Fitting a minibinder to the sheet face of ribosomal protein bS6

An exposed beta sheet poses an awkward chemical problem: it offers no obvious pocket, and its greasy side chains lie among charged ones. A binder has to cover the former while finding partners for any charges it takes out of water. The target here is bacterial small ribosomal subunit protein bS6, and the binder is a helical miniprotein of 74 residues. All structures and binding effects below are computed predictions, with nothing measured.

Target sequence: MALRPYETMIVFDTTVDAQSIQQALDRALETIRNHGGSPGALDRWGKRPLAYEIKKRKEGYYVVVEFAGESSTVDELDRILTLSDEVLRFKILRRHDRAPARVAAEA

Starting binder: NEGEGEIEYSEEEVREMARFVVIMVGKNKDMSFDEMLEFLRSNYEEYSRMSKKDLARVIELAREDIKRQEAAAQ

Computed backbone of the complex, before any changes:
């Protein structure tokens, strides 16, 4: 069972209600679990300006989810997030095994 | 003559990657260009597979974004 480390950044639409955002996040976590993966740390970065407008939104709610998974995990997560109306944008990245801490120390 | 593994990124994709880099750098926004390059290549498979030219474009935009955020906060 060789799961690989991943991170996904999800940008939620702040114009929808908080329950809809939480349901979309829960759906993403369940997708990971149901397709051979394991969710890890959640980093809520909160509301941030978008680099460019998406659907006339000027801000998004950013969450970074660490997870372990395989190719099928990523494929299904990609599909679910693509279909989610609550999600303005997302990106899934594979980390190197044993990569240093995501937030580099000041040294 | 060997075109395998060549990846082309649209301008929108590069800007999105730059936004991601800003978040992933976090508190260490004072990293030099070379330090950011090595941080990304050491942590993420996609960035380690990018040409240095393409990754440099992403980092340049991320650093510009950081400067804009700092200016707006002043």
């Amino acid at each position: 069972m060789a799961l690989r480390p991943y991170e996904t950044m999800i940008v939620f639409d702040t114009t929808v209600d908080a329950q809809s955002i939480q349901q979309a996040l829960d759906r993403a976590l369940e997708t990971i679990r149901n397709h051979g993966g394991s969710p890890g740390a959640l980093d809520r970065w909160g509301k941030r300006p978008l680099a460019y407008e998406i659907k006339k939104r000027k801000e998004g709610y950013y969450v970074v989810v660490e997870f372990a998974g395989e190719s099928s995990t990523v494929d299904e997560l990609d599909r679910i997030l693509t279909l989610s109306d609550e999600v303005l944008r997302f990106k899934i990245l594979r980390r190197h095994d044993r990569a240093p801490a995501r937030v580099a120390a000041e040294a | 003559n060997e075109g395998e593994g060549e990846i082309e990124y649209s301008e929108e994709e590069v800007r999105e990657m730059a936004r991601f880099v800003v978040i992933m750098v976090g508190k260490n926004k004072d990293m030099s260009f070379d330090e950011m390059l090595e941080f990304l290549r050491s942590n993420y498979e996609e960035y380690s597979r990018m040409s240095k030219k393409d990754l440099a474009r992403v980092i340049e935009l991320a650093r510009e974004d950081i400067k804009r955020q700092e200016a707006a906060a002043q």

At the outset, the binder's first helix lies across the target's Met9, Trp45, Tyr62 and Val64, while binder residues 43 to 46 run alongside the target's Leu93 to His96. Each mutant is compared with the parent sequence, meaning the best design up to that point.

For the Arg15Glu mutant, we'd expect binding on par with the parent sequence. The arginine, in the first helix, only grazes the target's loop residue Tyr52, and glutamate rests against that ring. Since reversing the charge matters so little, charge is probably unimportant here. Arg15 stays.

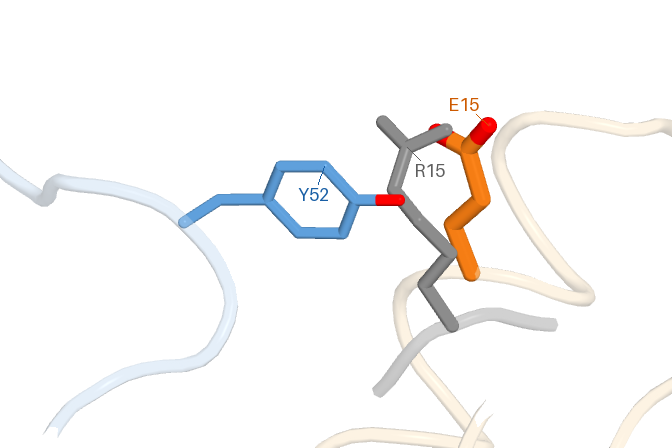
Arg15Glu beside the target's Tyr52, with the old side chain gray, the new one orange and target residues blue. Only one of the repeated predictions is pictured each time, with dashes for its possible hydrogen bonds; the text goes by what most predictions agree on, which may be fewer bonds.

Bearing Arg19Lys and Tyr44Leu, the binder is predicted to bind less strongly. In the parent sequence, Arg19 leans on the target's Tyr62, while Tyr44, in a binder loop, hydrogen bonds to the target's Glu7 and lies against Leu93 and Arg95. The mutant has no reliable placement, so its contacts can't be read. Leucine lacks tyrosine's hydroxyl and flat ring, a plausible cost, but either mutation could be responsible. Neither is kept.

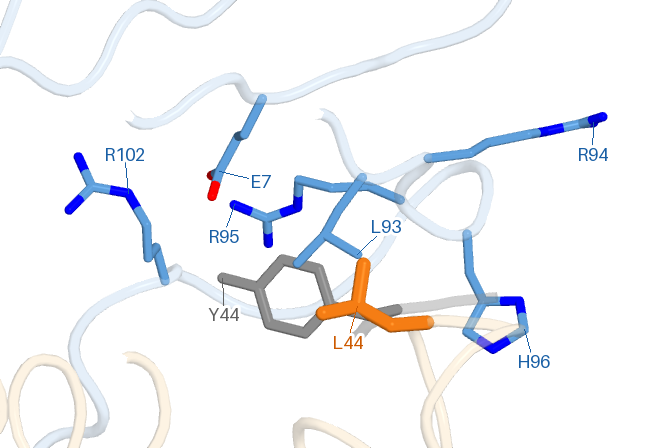
Tyr44Leu overlaid on the earlier pose, near the target's Glu7, Leu93 and Arg95.

Glu45Asp has essentially no predicted effect on binding. Glu45, in the third helix, makes a main-chain hydrogen bond with the target's Arg94 and touches His96. Aspartate preserves that bond and adds a salt bridge to Arg94 and a hydrogen bond to His96. Such exposed polar pairs compete with water, which may be why they gain nothing. The parent sequence keeps glutamate.

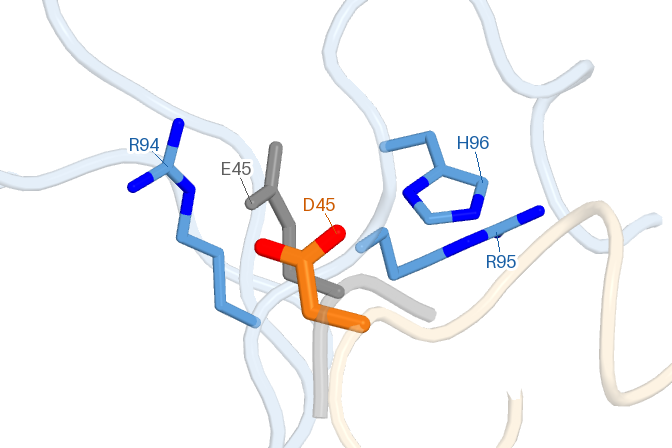
Glu45Asp beside the target's Arg94, Arg95 and His96.

The Arg19Ile change is predicted to help binding. Where arginine packs against the target's Tyr62, isoleucine reaches both Tyr62 and Ile54. A compact hydrocarbon probably suits this nonpolar patch better than a long, charged chain. Elsewhere, binder Lys27 picks up a salt bridge to the target's Asp43 and contact with Trp45, and binder Gln69 meets the target's Pro49. This mutant becomes the parent sequence.

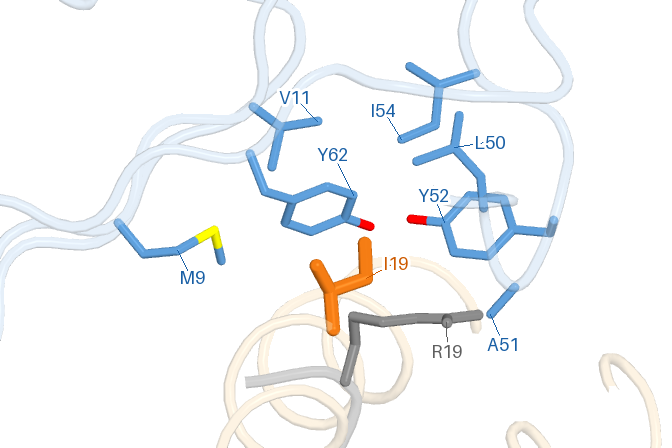
Arg19Ile among the target's Leu50, Tyr52, Ile54 and Tyr62.

Once Arg15Ile and Tyr47Leu are introduced, the modelled interaction weakens sharply. Beforehand, Arg15 sits on the target's Tyr52 and Tyr47, in the third helix, on the target's Leu93. Afterwards there is no trustworthy arrangement to inspect. Position 15 has already tolerated glutamate, which casts suspicion on losing the Tyr47 ring, though a branched isoleucine could cause trouble of its own. Both mutations are dropped.

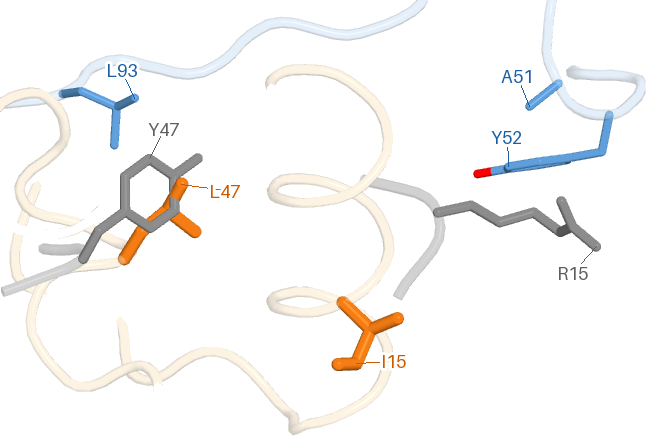
Arg15Ile and Tyr47Leu overlaid on the earlier pose, with the target's Ala51, Tyr52 and Leu93.

For the mutant combining Ile23Tyr and Asp65Asn, we'd expect much stronger binding. Ile23, in the first helix, touches the target's Met9, Trp45 and Tyr62. Tyrosine keeps the first two, trades Tyr62 for Val64, and reaches the target's Asp43 with a hydrogen bond. A ring tipped with a hydroxyl seems well matched to a greasy patch with an acidic rim.

In the fourth helix, Asn65 retains aspartate's contact with the target's Ala51 and adds a hydrogen bond to the Leu50 backbone; unlike aspartate, an amide readily donates one. Binder Val22 and Ile66 also settle against the target's Trp45, while Ile19 loses its packing with Tyr62. The credit can't be divided between the mutations, and both are carried forward.

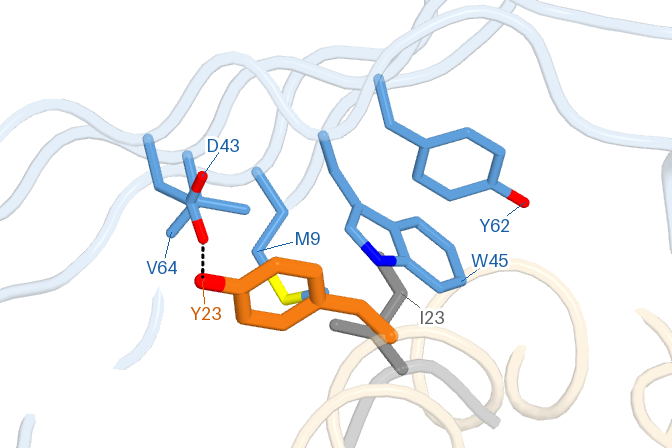
Ile23Tyr with the target's Met9, Asp43, Trp45, Tyr62 and Val64.

Bearing Ser42Glu, the binder is predicted to bind with about the same strength. Serine, in the second helix, just brushes the target's His96, and the longer glutamate does no more. The added charge finds no steady partner, and Ser42 stays.

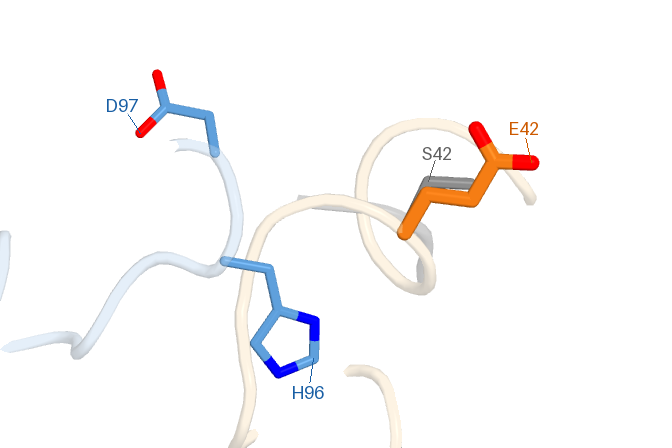
Ser42Glu near the target's His96 and Asp97.

Ile19Arg together with Glu45Pro greatly weakens predicted binding. In the parent sequence, Ile19 touches the target's Ile54 and hydrogen bonds through its backbone to Tyr62, while Glu45 holds the target's Arg94 by both a main-chain bond and a salt bridge. The mutant settles into no dependable pose. Restoring arginine undoes an earlier gain, and proline, with no amide hydrogen and a restricted backbone, may disrupt the pairing with Arg94. Both could contribute, and both are discarded.

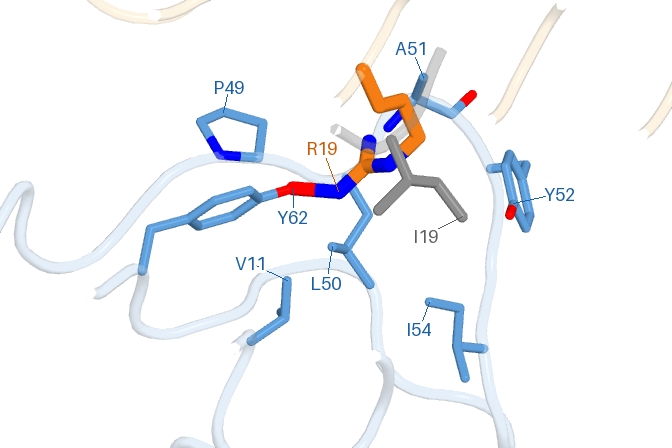
Ile19Arg near the target's Leu50, Tyr52, Ile54 and Tyr62.

The Met24Tyr change helps binding in the model. Methionine, in the first helix, contacts only the target's Met9. Tyrosine keeps that contact and extends to the target's Glu7, hydrogen bonding to it. As at position 23, the likely benefit is that one side chain covers nonpolar surface and satisfies a neighbouring carboxylate. Here the mutation is made alone, so the gain is its own, and Tyr24 joins the parent sequence.

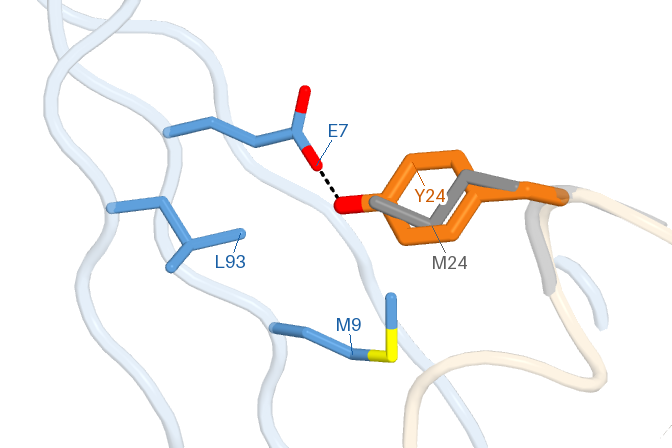
Met24Tyr with the target's Glu7, Met9 and Leu93.

Once Phe33Leu is introduced, the predicted interaction persists much as before. Neither side chain at this second-helix position makes lasting contact with the target, so the swap has little to act on. Phe33 is retained.

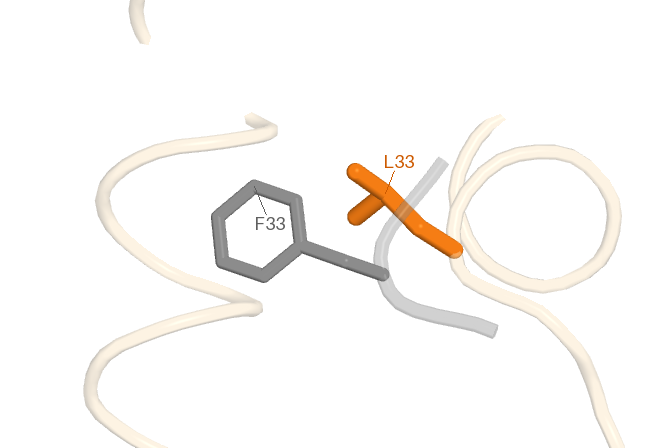
Phe33Leu, with no target residue close enough to draw.

For the Asp30Glu mutant, we'd expect binding to match the parent sequence. This binder loop position stays clear of the target with either acid, and the extra methylene leaves the charge unchanged. The mutation is not adopted.

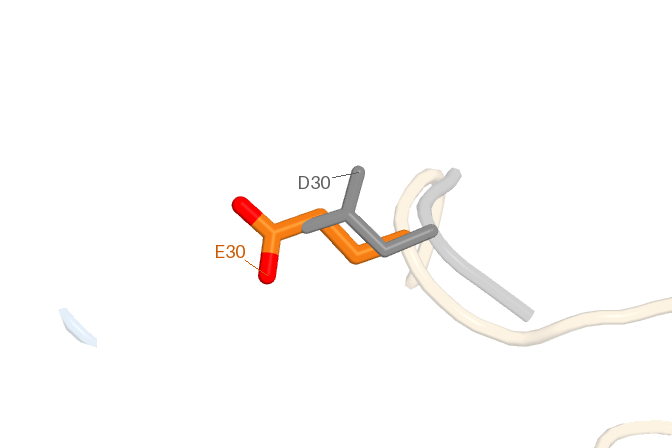
Asp30Glu, with no target residue near enough to show.

Bearing Asn65Phe, the binder should bind about as strongly as before, according to the model. Asparagine's hydrogen bond to the target's Leu50 backbone disappears, and the ring instead spreads over Pro49, Leu50 and Ala51. Added packing may offset the lost bond, or neither may be worth much. Asn65 remains in the parent sequence.

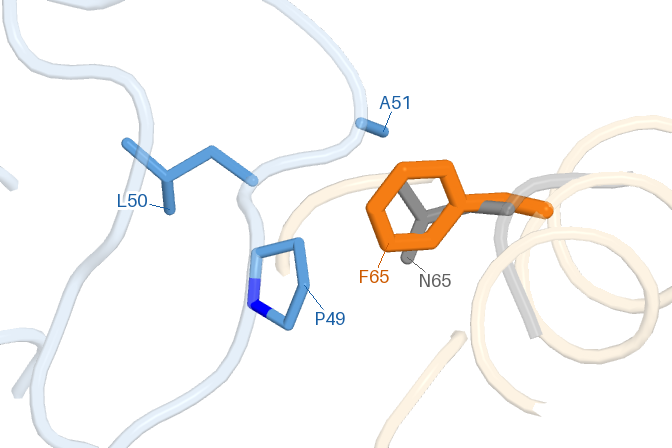
Asn65Phe against the target's Pro49, Leu50 and Ala51.

Val22Thr plus Met31Lys has no appreciable predicted effect. Val22, in the first helix, touches the target's Trp45 and Tyr62, whereas the similarly shaped but more polar threonine touches only Trp45. Loop position 31 has no steady target contact either way. Binder Asn65 and Arg68 gain hydrogen bonds to the target backbone at Pro49 and Ala51, respectively, possibly making up for the lost packing. Neither mutation is kept.

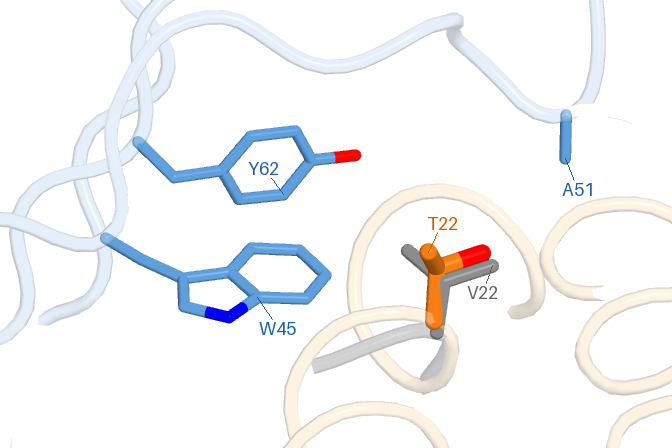
Val22Thr near the target's Trp45, Ala51 and Tyr62.

The paired Glu6Leu and Asn65Arg changes are predicted to help binding. Position 6, in a binder loop, makes no persistent target contact before or after. Arg65 still packs against the target's Ala51, but hydrogen bonds to that residue's backbone in place of Leu50's, and binder Val22 loses touch with the target's Trp45. Arginine's reach and hydrogen bond donors could suit an exposed loop, but these contacts don't really explain the gain or show which mutation supplies it. Both go into the parent sequence.

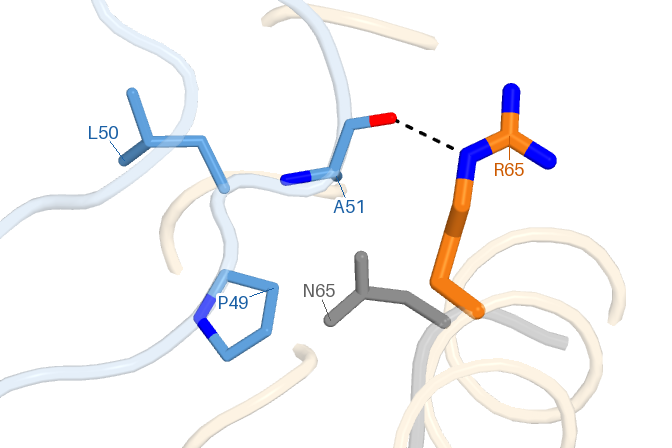
Asn65Arg beside the target's Pro49, Leu50 and Ala51.

Once Arg15Met and Glu16Tyr are introduced, the computed interaction weakens. Methionine rests on the target's Tyr52 just as arginine does. Next door in the first helix, Glu16 hydrogen bonds to Tyr52 and forms a salt bridge with the target's Arg89, whereas Tyr16 merely lies against Arg89. Binder Ile19 also loses its Arg89 contact. Losing the acid is the likelier cause, though it isn't tested alone. The parent sequence stands.

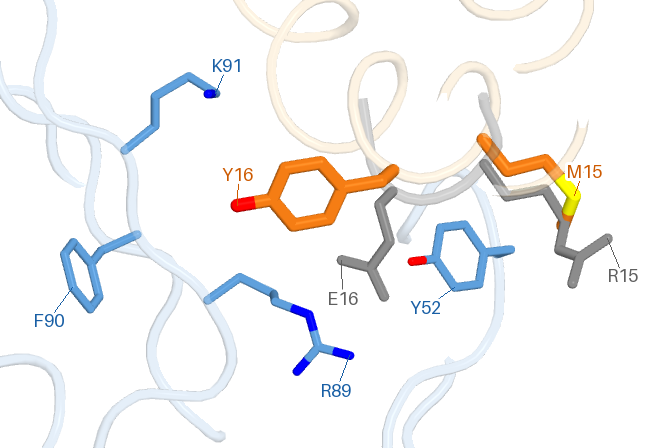
Arg15Met and Glu16Tyr with the target's Tyr52, Arg89, Phe90 and Lys91.

For the mutant with Tyr44Met and Glu45Lys, we'd expect weaker binding. Methionine still touches the target's Glu7 and Leu93, but lacks tyrosine's hydrogen bond to Glu7 and its contact with Arg95. Lys45 keeps the main-chain bond to the target's Arg94 while replacing the salt bridge with a positive charge close to that arginine. Either loss could account for the result, and both mutations are set aside.

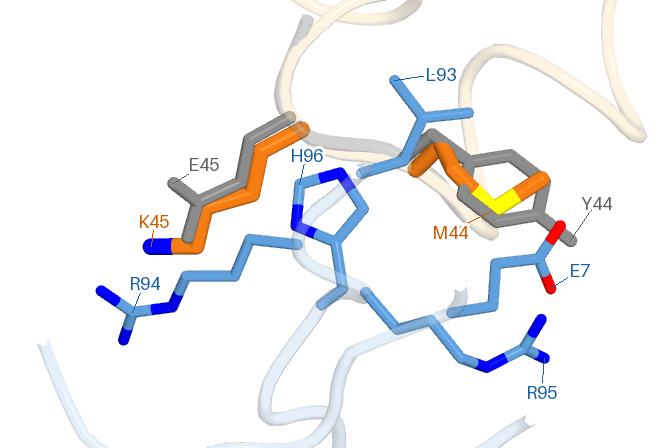
Tyr44Met and Glu45Lys beside the target's Glu7, Leu93, Arg94, Arg95 and His96.

Bearing Glu16Pro and Glu45Gln, the binder is predicted to bind less strongly. Pro16 still touches the target's Tyr52 but gives up both the hydrogen bond to it and the salt bridge to Arg89. Proline may also distort the helix, and binder Arg15 does lose contact with Tyr52. Gln45 preserves glutamate's packing and main-chain bond, but cannot form a salt bridge with the target's Arg94. Two ion pairs vanish together, so their separate worth is unknown. Neither mutation is kept.

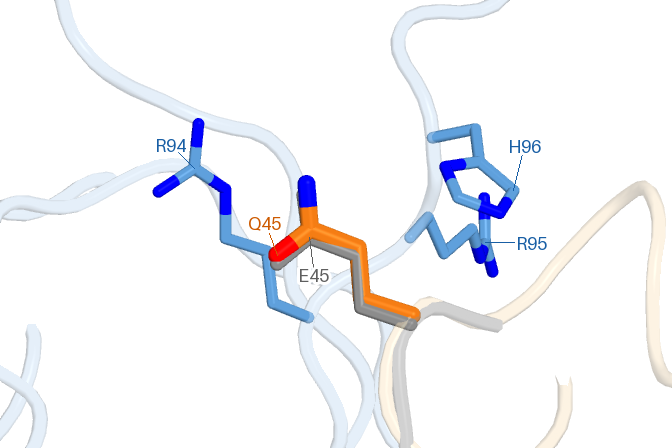
Glu45Gln beside the target's Arg94, Arg95 and His96.

The best design overall therefore carries Glu6Leu, Arg19Ile, Ile23Tyr, Met24Tyr and, by way of asparagine, Asp65Arg. It is predicted to bind far more strongly than the starting binder, with a confidently modelled interface.

Final binder: NEGEGLIEYSEEEVREMAIFVVYYVGKNKDMSFDEMLEFLRSNYEEYSRMSKKDLARVIELARERIKRQEAAAQ

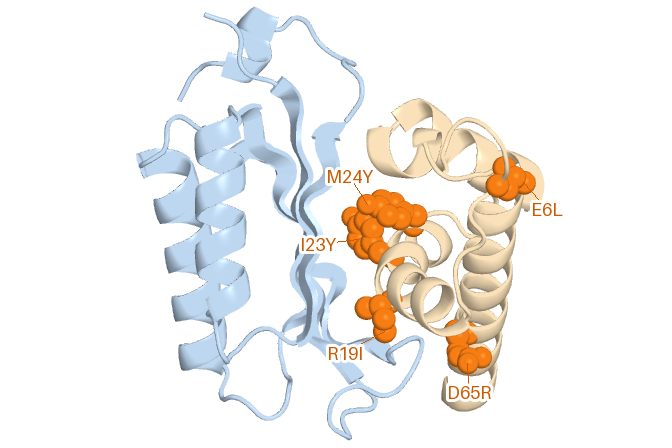
The whole final complex, with the target pale blue, the binder pale orange and side chains that differ from the start as orange spheres.

For this target, the predictions favor a first helix that covers nonpolar surface and hydrogen bonds to the acids around it. That means a compact hydrophobe at binder position 19, against the target's Leu50 to Ile54 loop, and tyrosines at 23 and 24, covering the target's Met9 and reaching Asp43 and Glu7, respectively. Positions 19 and 24 have the cleanest evidence, since each improves on its own. Binder Phe20, never varied, adds packing from the target's Met9 to Lys91, and binder Lys27 pairs with the target's Asp43.

The predictions also favor keeping acids at binder positions 16 and 45, opposite the target's Arg89 and Arg94, and tyrosines at 44 and 47 over the target's Leu93, though the losses there all come from double mutants. Arg65 against the target's Ala51 backbone is a reasonable but less certain choice, and the swaps at 30, 33 and 42 offer nothing. The things to avoid are arginine at 19, positive charge at 45, proline at 16 or 45, and aliphatic replacements for Tyr44 or Tyr47.